# Mutating a nanobody against a CheY-like receiver protein

Target, a CheY-like receiver protein from Sagittula: MKRTPNVIVIEDNDDDYEALTFAFEQDGAAGLDIERCTTAQEAENSLVRLRNRTDIAREDRVLIILDLRLPGLSGFELLKTMRQDPHLRRIPVIVLSSSSNQSDVIESYVTGANAYIRKPRNFDGYLKMVASFRMFWTGCAELPVLG

Starting nanobody, numbered sequentially along the chain: DVQLVESGGGLVQAGGSLRLSCAASGFTISSYITYWGRQAPGKGREWVSGITGRTGNIAYASSVKGRFTISRDNAKNTLYLQMNNLKPEDTALYYCVKRLSDGSWISLGSDESYYWGQGTQVTVSS

Computed backbone of the complex, before any changes:
Amino acid sequence: MKRTPNVIVIEDNDDDYEALTFAFEQDGAAGLDIERCTTAQEAENSLVRLRNRTDIAREDRVLIILDLRLPGLSGFELLKTMRQDPHLRRIPVIVLSSSSNQSDVIESYVTGANAYIRKPRNFDGYLKMVASFRMFWTGCAELPVLG
Amino acid sequence: DVQLVESGGGLVQAGGSLRLSCAASGFTISSYITYWGRQAPGKGREWVSGITGRTGNIAYASSVKGRFTISRDNAKNTLYLQMNNLKPEDTALYYCVKRLSDGSWISLGSDESYYWGQGTQVTVSS
């Protein structure tokens, strides 16, 4: 039994994805499995897979790191879709966005985000963010199983 | 074909310095995250330092920070590790490592997510 969740990162920017995953490696997140979605279609495919529960793995705890800005579909619409689905609504969603706009923060929480994190401006910021993320989400938080 | 060829290892006194090189072929070093890793006898593999491909962000394991410097020469497609103030604890086989592209999945720290070179031996005598 593992406490380490599978993380789905919905992020179309290669540099941001690279910084995030490199920071996880530096933090020592051994055994962390990351799925990347770069488009609205890839994100939808992953949600369909999760909704249907066609994968009967021991790693059925999932966290989503969601960029609000995606080609083709807004992150708000993805979040809303998830929260309307009886099986997907339990999945924790952490918004990671470059926006400092308070209306985006408020809308994210109202729509059902579990956290809103502003993208760090530099790599040291990513290191600090990832350490905090690991300590809370993989160390303290109790995550629901999709089952 | 991806190849990573390390050189520059050897025997050095404690407090000494070595510079490791990794000649990369089969990919452009500025497009991928690359690393130096090491493995001491009887121990697991340990991450040492890495540099991101596109943005050049650099990180070090706490045990080497301030003593080791990673760099690269994109024109020569070569990764370097300058190791100063070497300690007996630094004795290990040092590997150049490339993160595999790019599928929709990565398992951090698993062998299947990385290409490893053959390694170059560093031995630090007391």

Nothing here was measured, and all structures and outcomes are computer predictions.

## The CDR2 and CDR3 contacts

Round 1 combined Arg54Asn in CDR2 with Leu108Asn in CDR3, and the pair was predicted to be very detrimental to binding. The binder's Arg54 had formed a salt bridge with target Asp15. Leu108 had nestled against target Phe24, Glu25, Leu32 and Ile34, with backbone hydrogen bonds to Gly31 and Leu32. The variant could not be placed reliably on the target. Asparagine offers neither a positive charge nor much hydrophobic surface, so either mutation could have been responsible.

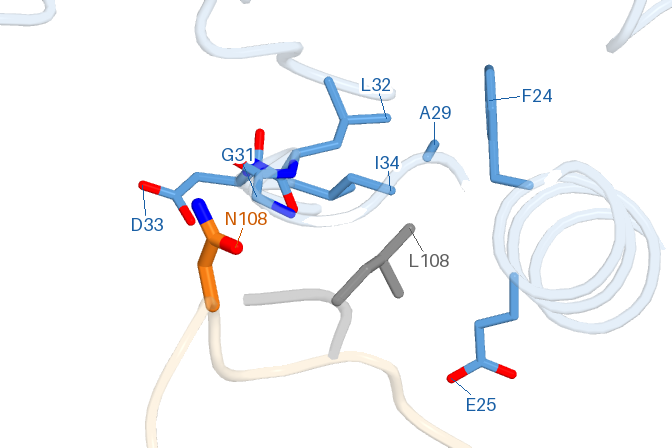
Leu108Asn overlaid on the earlier pose near target Phe24, Glu25, Leu32 and Ile34, with the old side chain gray, the new one orange and target residues blue. Each close-up shows one of several predicted models, with close polar atoms joined by dashes; the text goes by what most predictions agree on, which may be fewer bonds.

Round 2 made Arg99Lys in CDR3, for a large predicted loss of affinity. Arg99 had hydrogen bonded to target Thr21 while forming a salt bridge with Glu25, and the lysine variant yielded no trustworthy binding geometry. Charge alone was apparently insufficient, perhaps because arginine's broad guanidinium group can serve two partners more easily than a single amine.

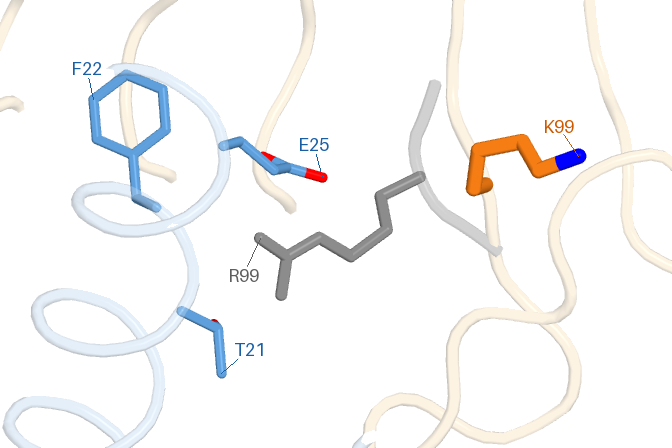
Arg99Lys overlaid on the earlier pose, beside target Thr21, Phe22 and Glu25.

In round 3, with Arg54Lys and Asn57Tyr introduced into CDR2, predicted affinity rose sharply. Lys54 formed a salt bridge with target Asp14, replacing arginine's bridge to Asp15, and made a backbone hydrogen bond to Glu18. Asn57 had touched only target Phe123, whereas Tyr57 covered Ala19, Phe22 and Phe123, a hydrophobic patch that plausibly suits an aromatic ring. In CDR3, Trp105 also gained target Lys2 and Pro5, and Ser107 hydrogen bonded to Arg3. Neither mutation could be credited alone, and both entered the working design.

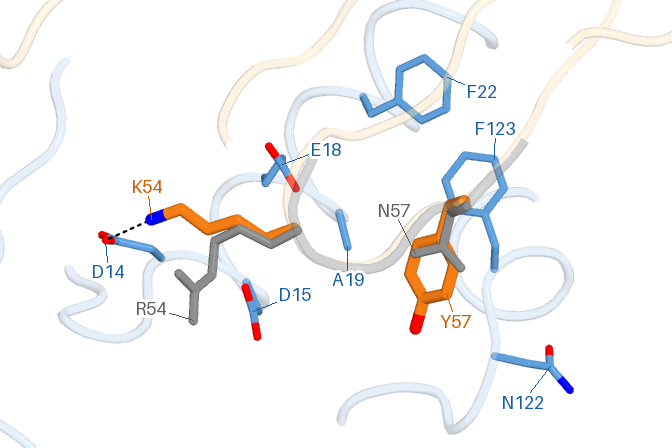
Arg54Lys and Asn57Tyr with target Asp14, Asp15, Glu18, Ala19, Phe22 and Phe123.

Round 4 applied Gly53Ala in CDR2 and Asp102Gly in CDR3, which were expected to weaken binding greatly. Position 53 kept its backbone hydrogen bond to target Glu18, and position 102 had no stable contact before or after. Elsewhere, the binder's Tyr35 lost its hydrogen bond to target Glu25 and Tyr57 left Phe22, while framework Trp47 gained Phe22 and Gln26. The local contacts did not explain the result, though removing or adding a glycine may have altered loop shape.

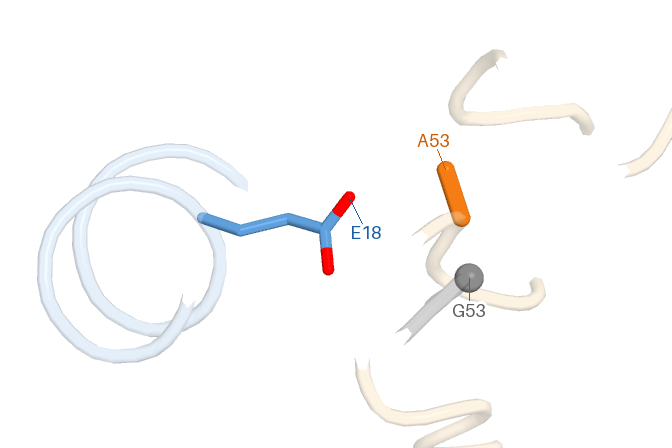
Gly53Ala beside target Glu18.

In round 5, the binder bearing Arg99Lys and Ser104Arg, both in CDR3, fell far short of the working design in predicted binding. Lys99 kept the salt bridge to target Glu25 but lost the hydrogen bonds to Thr21. Arg104 retained the backbone pairing with target Arg36 and traded serine's hydrogen bond to Lys2 for a salt bridge with Glu35 and contacts with Glu42 and Ser46. It also approached the like-charged Arg49. Since Arg99Lys had already fared poorly alone, the effect of Arg104 remained unclear.

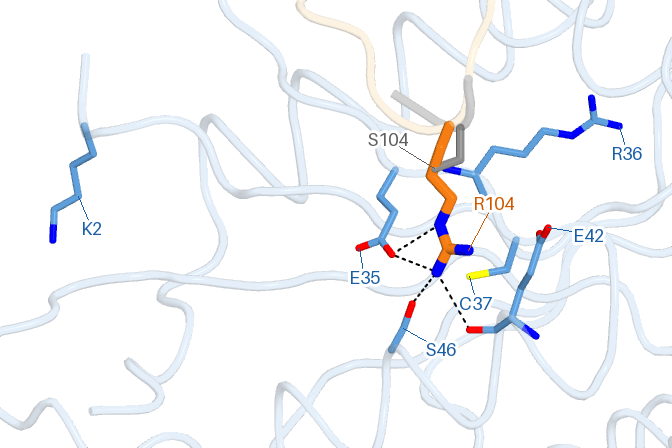
Ser104Arg with target Lys2, Glu35, Arg36, Glu42 and Ser46.

## Around the target's Phe22

Round 6 tested Ile33Met in CDR1, which was predicted to be strongly detrimental. Methionine touched target Glu18 and Phe22 just as isoleucine had, while the binder's Tyr57 lost Phe22 and Ala59 gained Phe123. These small shifts gave no clear explanation, although compact, branched isoleucine may fit here better than a longer, flexible chain.

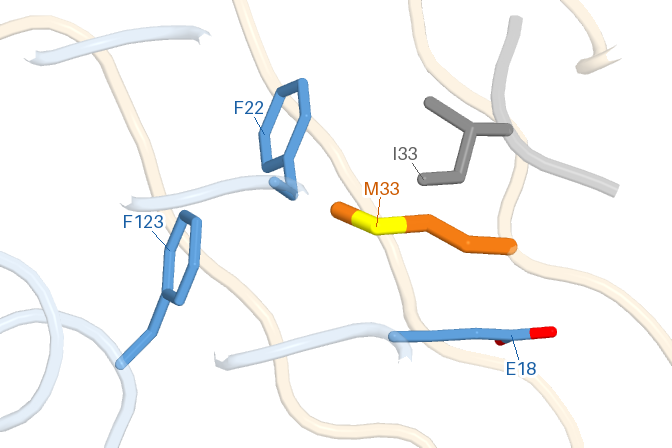
Ile33Met with target Glu18, Phe22 and Phe123.

Round 7 made Ile58Thr in CDR2, which left predicted affinity roughly level, and it was not kept. Both side chains only grazed target Phe22 and Phe123, suggesting a peripheral position. The binder's Tyr57 lost Phe22 here too, so that loss alone was unlikely to account for the earlier declines.

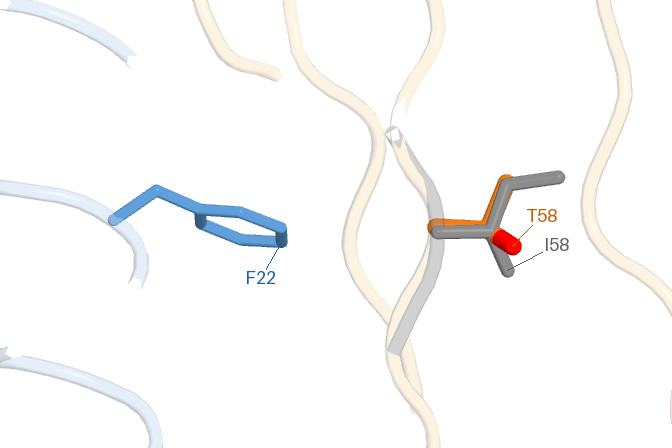
Ile58Thr near target Phe22.

In round 8, with Tyr57Ser in CDR2 and Asp102Asn in CDR3, predicted affinity fell steeply. Tyrosine had spanned target Ala19, Phe22 and Phe123, but serine merely brushed Phe22. Asn102 made faint contact with target Tyr17, Glu18 and Arg36, where aspartate had made nothing lasting. The binder's Trp105 also lost target Lys2, Arg3 and Pro5. Uncovering the hydrophobic patch was the likelier cause, though the mutations were not separated.

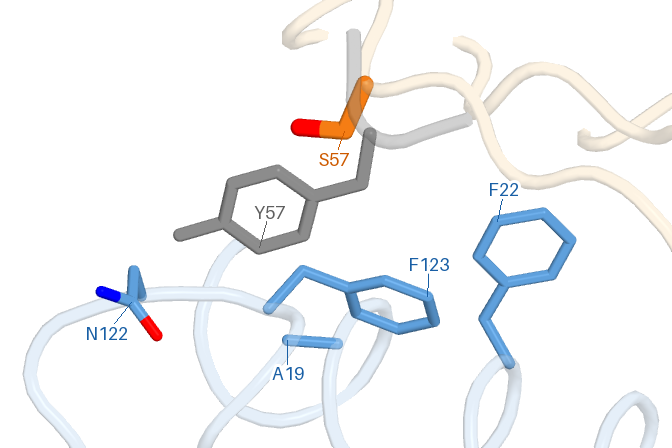
Tyr57Ser with target Ala19, Phe22 and Phe123.

## CDR3 along the target's strand

Round 9 applied Trp105Gln and Gly109Pro, and binding was expected to weaken substantially. The tryptophan had lain across target Lys2, Arg3, Pro5, Asp33 and Glu35, of which glutamine kept only Glu35. Pro109 touched target Ala30, where glycine had no persistent partner, but neighboring Leu108 lost target Ile34. Losing the broad indole surface could explain the decline, as could proline restricting the loop.

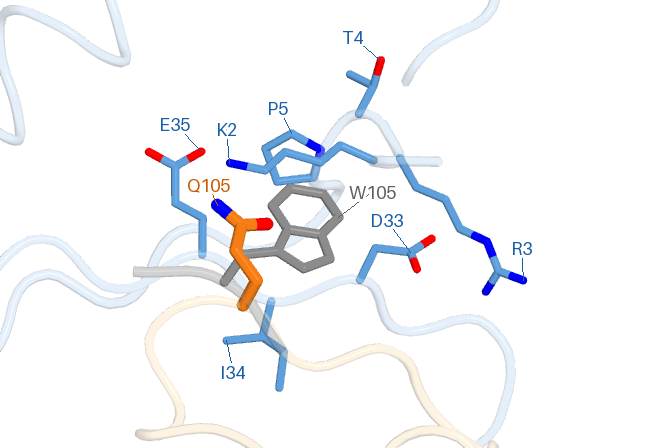
Trp105Gln with target Lys2, Arg3, Pro5, Asp33 and Glu35.

In round 10, the binder bearing Gly109Leu was predicted to perform much like the working design, which stayed as it was. Leucine added contacts with target Glu25, Gly28 and Ala30. There was evidently room for a side chain, but hydrophobic bulk seemed to earn little beside an acid and two small residues.

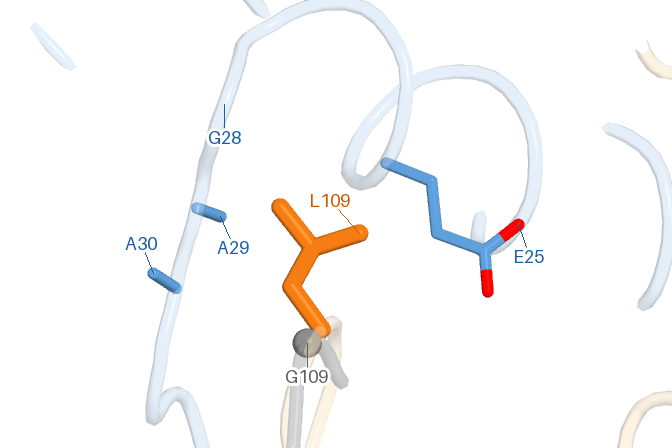
Gly109Leu with target Glu25, Gly28 and Ala30.

Round 11 tested Ile106Ser, which was predicted to harm binding badly. Ile106 had rested against target Ile34 and shared a backbone hydrogen bond with it, whereas serine held no lasting contact. The binder's Trp105 shifted onto Ile34 and away from target Lys2, Arg3 and Pro5. Serine can make the same backbone bond, so isoleucine's hydrophobic, strand-favoring side chain probably helped hold this segment in place.

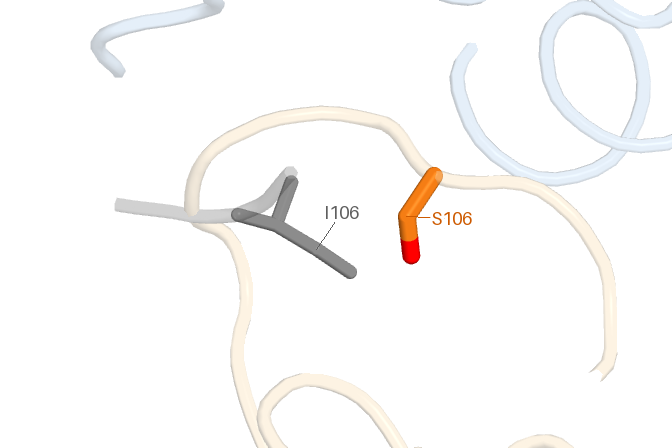
Ile106Ser, with the earlier binder overlaid on the new pose.

## The target's helix face and adjoining strand

Round 12 made Ile33Phe in CDR1, for a large predicted affinity loss. Phenylalanine kept the contacts with target Glu18 and Phe22 and added a backbone hydrogen bond to Glu18. However, the binder's Tyr35 lost both its hydrogen bond and its packing with target Glu25, Thr52 lost Glu18, and Trp47 gained Phe22, Gln26 and Phe123. The ring may have forced the binder to sit differently. Together with the methionine result, this suggested that shape mattered at position 33 beyond simple hydrophobicity.

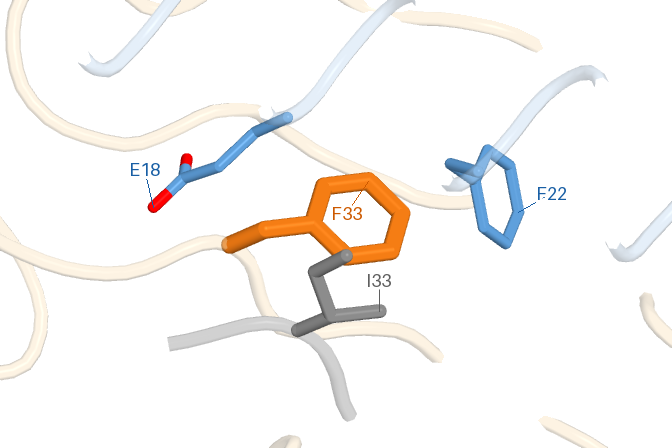
Ile33Phe with target Glu18 and Phe22.

In round 13, with Ser104Pro introduced into CDR3, predicted affinity dropped markedly. The backbone bond to target Arg36 survived, but serine's hydrogen bond to Lys2 disappeared, and the adjacent Trp105 lost target Lys2, Arg3 and Pro5. Proline lacks the hydroxyl and constrains the backbone, and either feature might have unsettled the tryptophan.

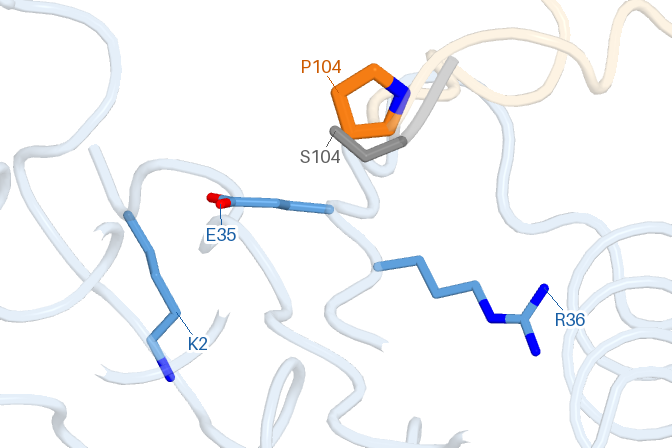
Ser104Pro with target Lys2, Glu35 and Arg36.

Round 14 applied Gly50Gln in CDR2 and Gly109Asp in CDR3, which were expected to weaken binding severely. Gly50 had only skimmed target Phe22 and Gly109 had no stable contact, yet the variant could not be positioned with confidence. Glutamine may have crowded Phe22, or aspartate may have been repelled by target Glu25. Without a dependable structure, both explanations remained guesses.

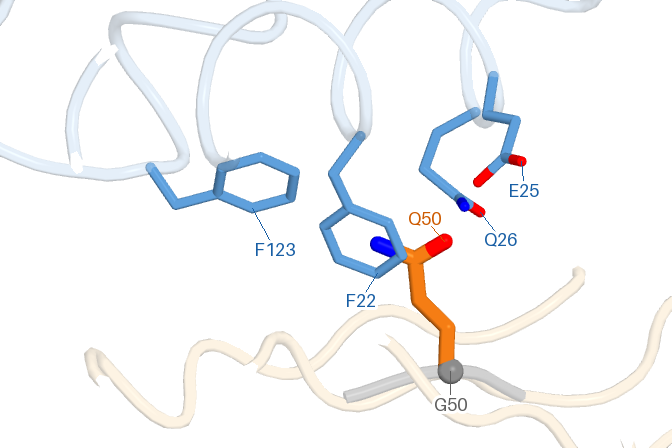
Gly50Gln overlaid on the earlier pose, near target Phe22, Glu25, Gln26 and Phe123.

In round 15, the binder bearing Gly109Arg outperformed the working design in predicted binding and replaced it. Arginine lay against target Glu25 and Ala30, much as leucine had, but also hydrogen bonded to the backbone of Glu25. The binder's Tyr114 lost its packing against Glu25 while keeping its hydrogen bond. The added polar bond, and perhaps a positive charge near an acidic surface, plausibly distinguished arginine from leucine.

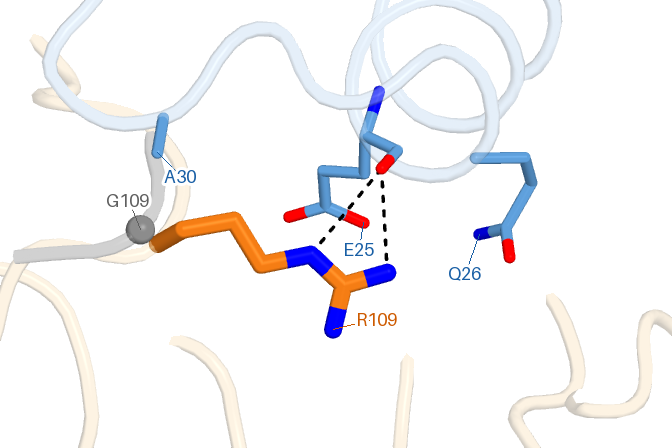
Gly109Arg with target Glu25, Gln26 and Ala30.

## The whole interface

The best design overall carried Arg54Lys, Asn57Tyr and Gly109Arg, and was predicted to bind far better than the starting nanobody. In its confidently modelled interface, Lys54 rested against target Asp15 without the earlier Asp14 salt bridge, and the binder's Glu112 formed a salt bridge with target Arg3.

Final sequence: DVQLVESGGGLVQAGGSLRLSCAASGFTISSYITYWGRQAPGKGREWVSGITGKTGYIAYASSVKGRFTISRDNAKNTLYLQMNNLKPEDTALYYCVKRLSDGSWISLRSDESYYWGQGTQVTVSS

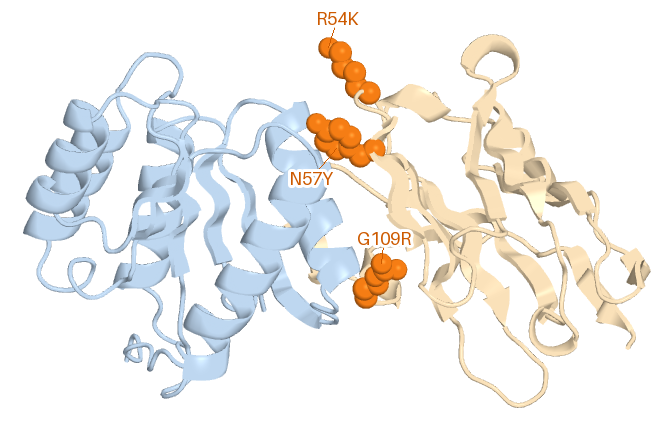
The final complex, with the target pale blue, the binder pale orange and side chains that differ from the start as orange spheres.

On the target's helix face, the predictions favored a close hydrophobic fit around Phe22, with binder Ile33 beside it and an aromatic residue at 57 extending to Ala19 and Phe123. Target Glu25 was the polar hub, engaged by binder Tyr35, Tyr114, Arg109 and Arg99, which also reached Thr21. A positive residue at binder position 54 appeared to suit the acidic Asp14 and Asp15.

Along the target's strand, the predictions favored keeping CDR3's backbone pairing with Gly31, Leu32, Ile34 and Arg36, supported by binder Ser104 and the large hydrophobic side chains of Trp105, Ile106 and Leu108. The evidence for positions 54, 57, 105 and 108 came only from paired mutations.

The clearest things to avoid in the binder were lysine at 99, methionine or phenylalanine at 33, proline at 104 and serine at 106. Replacing Gly50 or Gly53 was also suspect, though neither was tested alone. Extra contacts did not by themselves improve predicted binding, and the favored designs added them while preserving the hold on both the helix and the strand.